Q: How does a binder grip a helical surface where greasy side chains lie among charged and polar ones? The target is a bacterial phasin family protein: MKLWDSLQRGMEAGFDAAITAVHTITEKAGESIELTRLRREKTRYETQLTRLLAELGNAVYEKISRDQLDKVSEELGVRNKITDIAEKEARMAEIDKKLSKELKAQKR

The starting minibinder is: SDDDEIDREIEELIRAIRGLVRPGSEYAEDMDDEEKEAALKRIEKRFKSLVKKAKNAKNKKKLKLQLYFAAAKLIILVFKLKDQ

Predicted structure:
Amino acid sequence: MKLWDSLQRGMEAGFDAAITAVHTITEKAGESIELTRLRREKTRYETQLTRLLAELGNAVYEKISRDQLDKVSEELGVRNKITDIAEKEARMAEIDKKLSKELKAQKR
Amino acid sequence: SDDDEIDREIEELIRAIRGLVRPGSEYAEDMDDEEKEAALKRIEKRFKSLVKKAKNAKNKKKLKLQLYFAAAKLIILVFKLKDQ
Repeated sequence: MKLWDSLQRGMEAGFDAAITAVHTITEKAGESIELTRLRREKTRYETQLTRLLAELGNAVYEKISRDQLDKVSEELGVRNKITDIAEKEARMAEIDKKLSKELKAQKR
Repeated sequence: SDDDEIDREIEELIRAIRGLVRPGSEYAEDMDDEEKEAALKRIEKRFKSLVKKAKNAKNKKKLKLQLYFAAAKLIILVFKLKDQ
């Protein structure tokens, strides 16, 4: 399941799509302490990613509006935010792997 | 309506950006670095045009949010290409 594809679909894919995808996954899985913990952890990363993407987008959007896009590529804050986003995406991929393994182990 | 057309253009822009970053794409594998840079410049021009259109749109808050996500993906693509 690719949550980012859901976020890219349209005008209403922003923050609400990330939260909706998390609720859908929770409803499909049986409850266990480990599954609940993993889903809560995934939700925290999804919320952080959505905020980071919106902040990054706002920074780039404002620079384009002021004809200053060339200055964005050299800003240390932009590089740091991109790195943070990549790290959070990697952590979510790890959580998705753990969720898949836990669902197989829990079977029903 | 004008807002619906801008929305569709933003979706096409996001799709174009994603096409440049997908490994294994038949289209992306045929492009050398010079062709990728030209495609990136065309995407940047389309983005600037859409920013101007969105500022004059009736539903500008919604379109601005979509452009935020497109902008984030665009700058990430730029950094990935520069790291190549």

A: It has to bury the greasy patches without stranding charges. Initially, its third helix lies along target L53, L56, Y61 and I82, with its second helix alongside. All structures and binding effects here are predicted, not measured.

Q: After E11F, does the binder hold the target more or less avidly?

A: More avidly, the prediction says, so this mutant becomes the incumbent. In the first helix, E11 has no steady contact, whereas phenylalanine rests against target M11. The pose also shifts: binder F69 reaches target L7 and binder I76 reaches target I85, while some packing elsewhere is lost. The benefit may therefore be partly indirect.

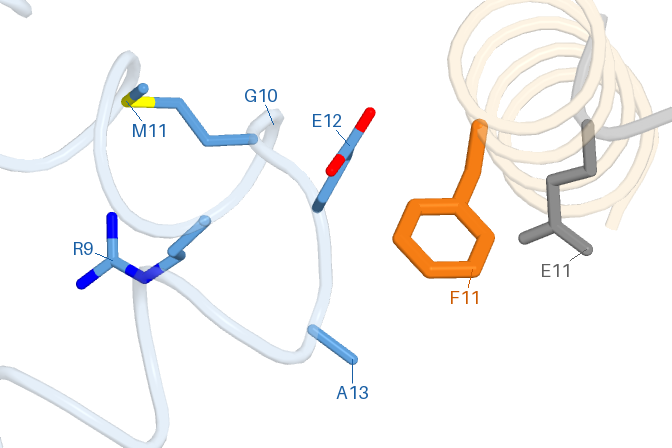
E11F near target M11 and E12, with the old side chain gray, the new one orange and target residues blue. Here and below, any dashes link polar atoms that lie close in one sampled model; the text follows the consensus of the predictions, so the two can differ.

Q: Tell me whether L65A with F69K affects binding.

A: It seems to: predicted binding weakens drastically. In the incumbent's third helix, L65 touches target L3, and F69 nestles among target L7, M11, T50, L53 and A54. The mutant has no reliable pose. Shortening the leucine and putting charge into a mostly greasy patch could each be costly.

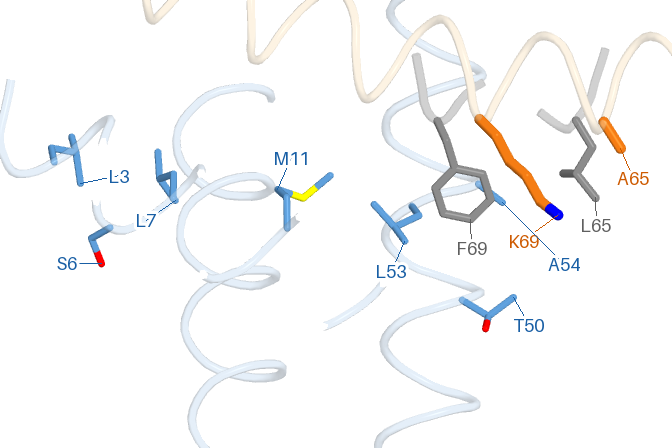
L65A and F69K near target L3, L7, M11 and L53.

Q: Does F11L improve affinity?

A: No, computed affinity is steady, and F11 stays. Leucine loses the contact with target M11, which suggests that contact is dispensable. Replacing the original glutamate with something nonpolar may matter more.

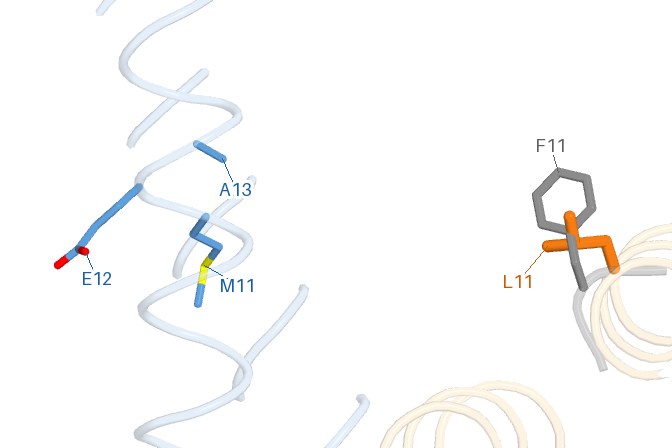
F11L beside target M11, E12 and A13.

Q: Would K64Q with L74R be a step backward?

A: Yes, a long one in the predictions. In the third helix, K64 lies against target Y61 and L74 against target I64. The mutant finds no convincing placement. Arginine may suit that nonpolar contact poorly, but the glutamine could also contribute.

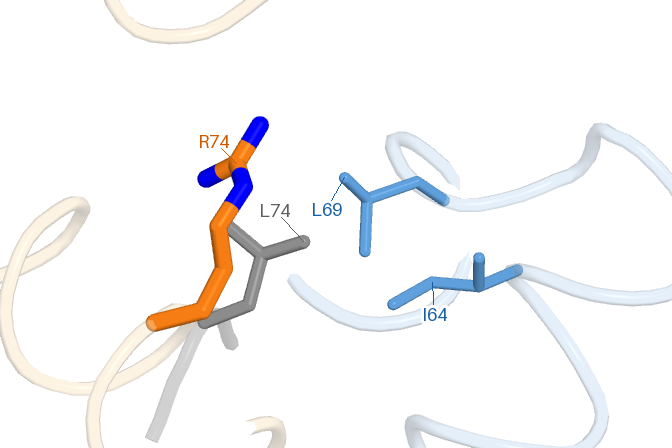
L74R near target I64 and L69.

Q: Will the target be bound less tightly after N56K?

A: No, about equally tightly in the model, so N56 remains. Neither side chain at this second-helix position touches the target consistently, leaving the added charge without an evident partner.

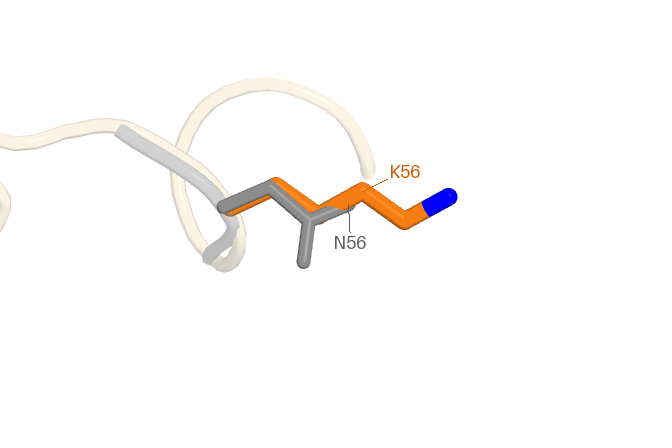
N56K, with no target residue close enough to draw.

Q: Should I worry that R15K might wreck binding?

A: No, it is predicted to leave binding much as it is, and the incumbent stands. R15, in the first helix, only grazes target E12. Lysine keeps the charge but no steady contact, and binder F69 loses target L7 at no apparent cost.

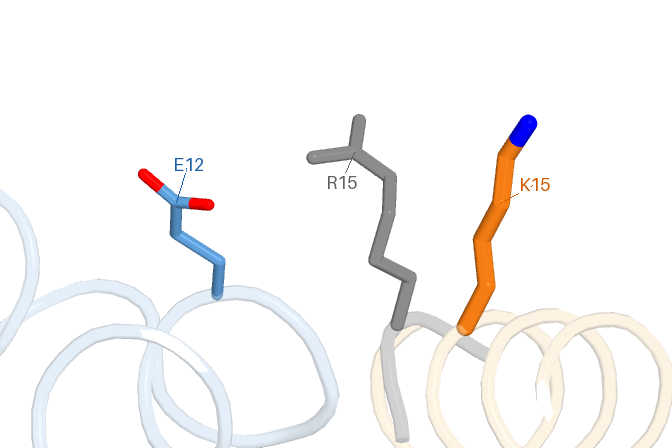
R15K near target E12.

Q: After F47G and I75T, is binding more or less avid?

A: Far less avid, by prediction. F47 in the second helix covers target Y61 and I64, while I75 in the third fits among target L56, V72, S73 and I82. No dependable pose survives. Glycine removes the ring and can loosen a helix, and threonine is smaller and more polar than isoleucine, so either may be responsible.

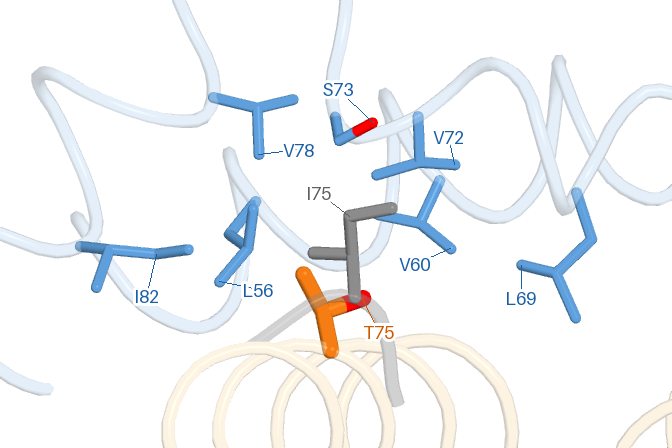
I75T among target L56, V72, S73 and I82.

Q: Tell me whether L65M changes binding.

A: It doesn't appear to in the model, so L65 is kept. Methionine, similarly greasy, preserves the contact with target L3. Binder F69 loses target A54 without a clear penalty.

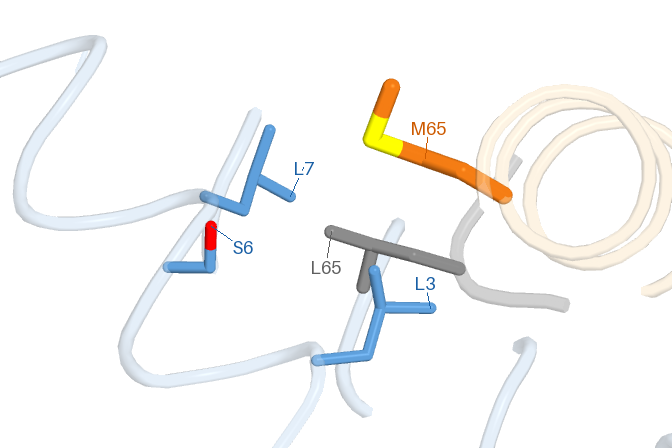
L65M near target L3, S6 and L7.

Q: Do K48Y and I75W improve affinity?

A: No, predicted affinity drops sharply, and the placement becomes uncertain. Tyrosine cannot make the salt bridge between second-helix K48 and target D67, and tryptophan may overfill the space I75 occupies by target L56 and V72. Their effects cannot be separated here.

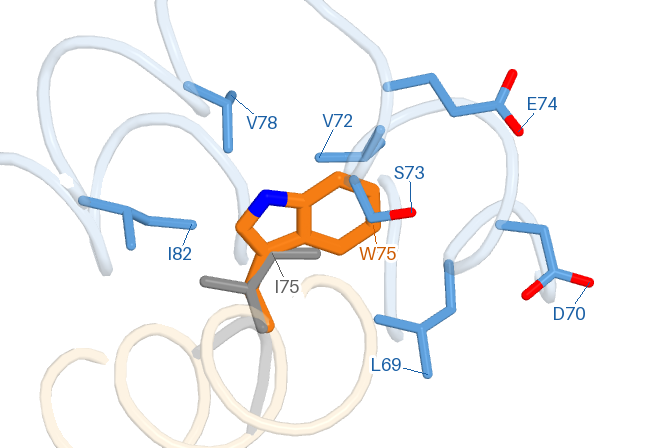
I75W laid onto the earlier pose, near target V72, S73, V78 and I82.

Q: Would I76S be a step backward?

A: Yes, computed binding worsens greatly. Third-helix I76 sits against target L56, I82 and I85, and with serine the binder has no trustworthy pose. A small polar group presumably leaves this hydrophobic cluster uncovered.

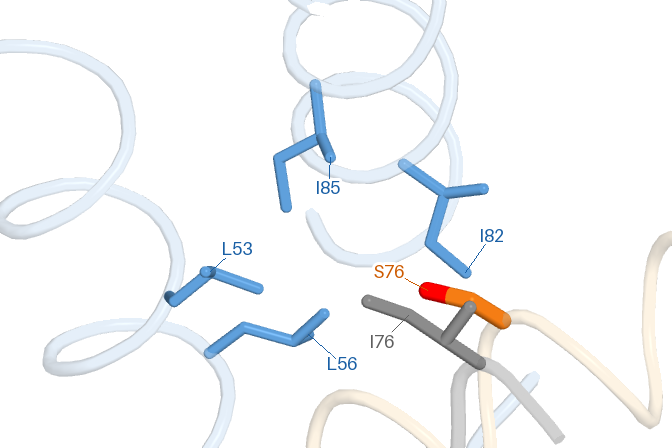
I76S facing target L56, I82 and I85.

Q: Will the target be held less tightly after F47Y?

A: No, more tightly according to the prediction, making this the new incumbent. Phenylalanine lies against target Y61 and I64. Tyrosine keeps the I64 contact and hydrogen-bonds to the backbone of Y61, which plausibly explains the gain. It comes despite binder K48 losing its salt bridge to target D67 and binder F69 losing target L7.

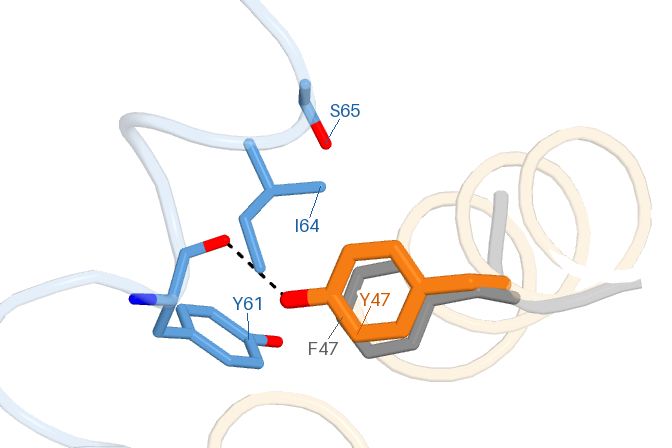
F47Y beside target Y61, I64 and S65.

Q: Should I worry about I76R?

A: Yes, binding is predicted to worsen, so isoleucine stays. Arginine still touches target L56 and I82 but loses I85. It gains a salt bridge to target E89, and binder K82 meets target D70, yet these fall short. Its long stem probably supplies some of the packing serine lacks, while fitting less well than isoleucine.

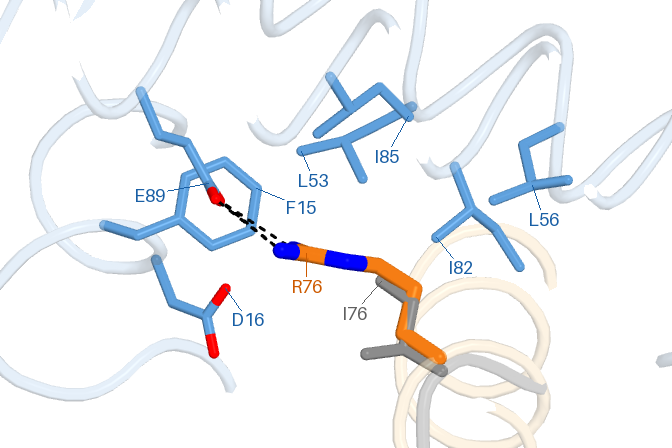
I76R near target L56, I82, I85 and E89, with the old binder laid onto the new pose.

Q: After K73I, is the target bound more or less avidly?

A: Much less avidly, the model indicates. Neither residue at this third-helix position makes a steady target contact, yet the pose shifts, parting binder F69 from target A54 and binder I75 from target L56. The contacts don't explain why it moves.

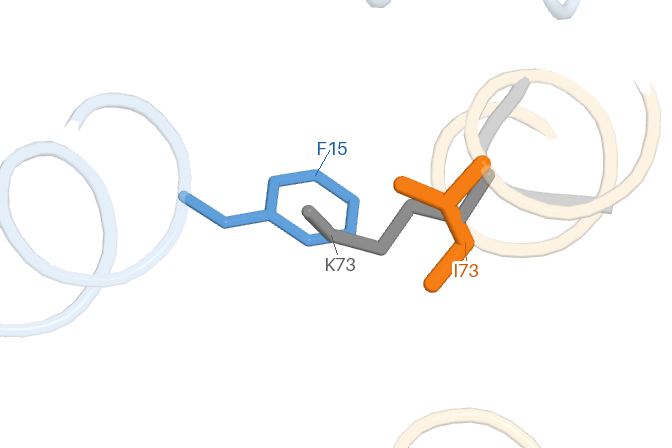
K73I near target F15, with the old binder laid onto the new pose.

Q: Tell me whether M31L with F79V affects binding.

A: It seems to: predicted binding improves, and both mutations enter the incumbent. Loop position 31 has no steady contact before or after. Late in the third helix, F79 touches only target I82, whereas valine also meets target S73 and R79. Binder D83 gains a salt bridge to target R79, though binder K82 comes near that same positive charge. The smaller residue may allow a closer fit, but M31L could contribute too.

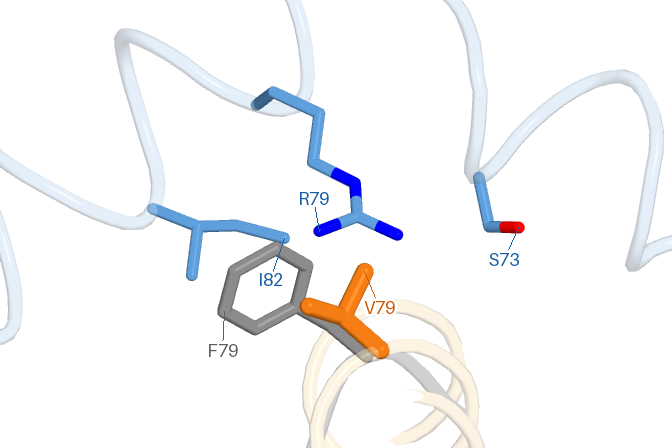
F79V near target S73, R79 and I82.

Q: Do A71L and A72I improve affinity?

A: No, modelled affinity falls steeply, with no credible pose. In mid third helix, A71 just brushes target G57, V60, Y61 and I64, and A72 sits against target L53 and L56. The helices probably lie too close here for one or both larger side chains.

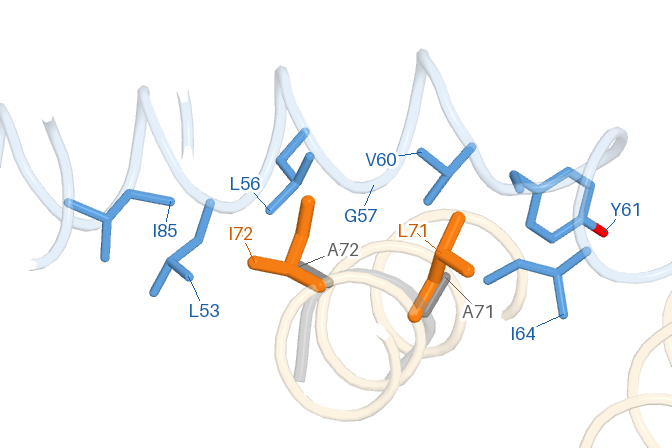
A71L and A72I laid onto the earlier pose, near target L53, L56, G57 and V60.

Q: Would E44K with F69K be a step backward?

A: Yes, predicted binding worsens, and neither is kept. Second-helix position 44 touches target L69 with either residue, but lysine at binder position 69 loses the phenylalanine's contact with target L53. The pose shifts, restoring binder K48's bridge to target D67 and rearranging the packing around binder I75. Losing the ring is a plausible cause, though F69K never appears alone.

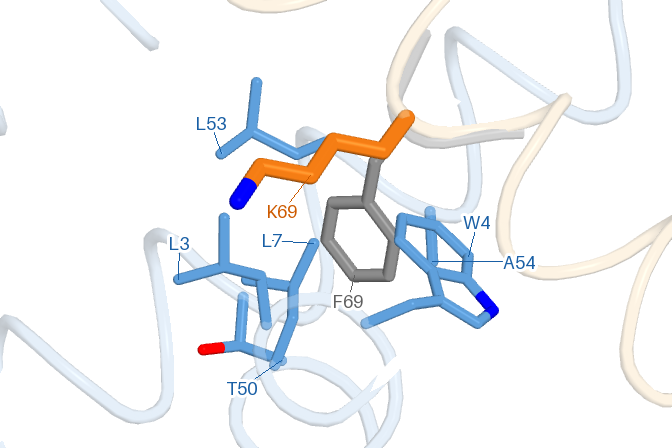
F69K near target L7, T50, L53 and A54.

Q: Which design comes out best?

A: The one carrying E11F, M31L, F47Y and F79V. It is predicted to bind far better than the start, with a confidently modelled interface: SDDDEIDREIFELIRAIRGLVRPGSEYAEDLDDEEKEAALKRIEKRYKSLVKKAKNAKNKKKLKLQLYFAAAKLIILVVKLKDQ

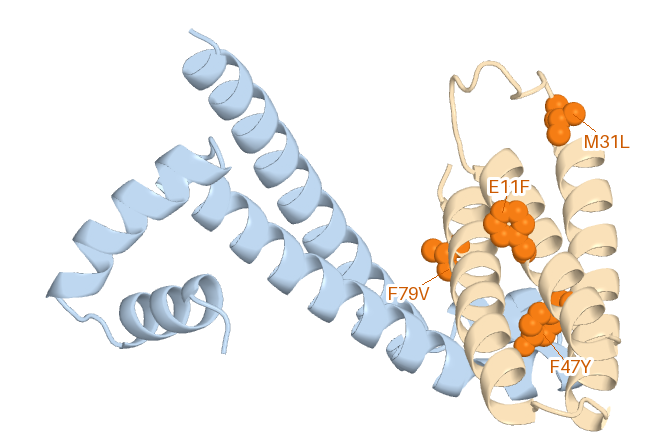
The final complex, target pale blue and binder pale orange, with side chains that differ from the start as orange spheres.

Q: What does this target want from a binder?

A: The predictions favor a closely fitted hydrophobic face on the third helix. The clearest case is binder I76, against target L56, I82 and I85. Paired mutations also suggest keeping binder F69 on target L53, L74 on target I64, I75 by target L56 and V72, and small residues at binder 71 and 72.

Around that core, they favor binder Y47 bonding to the backbone of target Y61, a nonpolar residue at binder 11 and, tentatively, valine at binder 79, with D83 pairing with target R79. Binder Y68 meets target G57, N58 and Y61, though it is never varied.

They disfavor polar or charged replacements in the core, even one that adds a salt bridge, and probably extra bulk where the helices meet closely. They also favor leaving binder K73 in place, although it makes no steady contact with the target.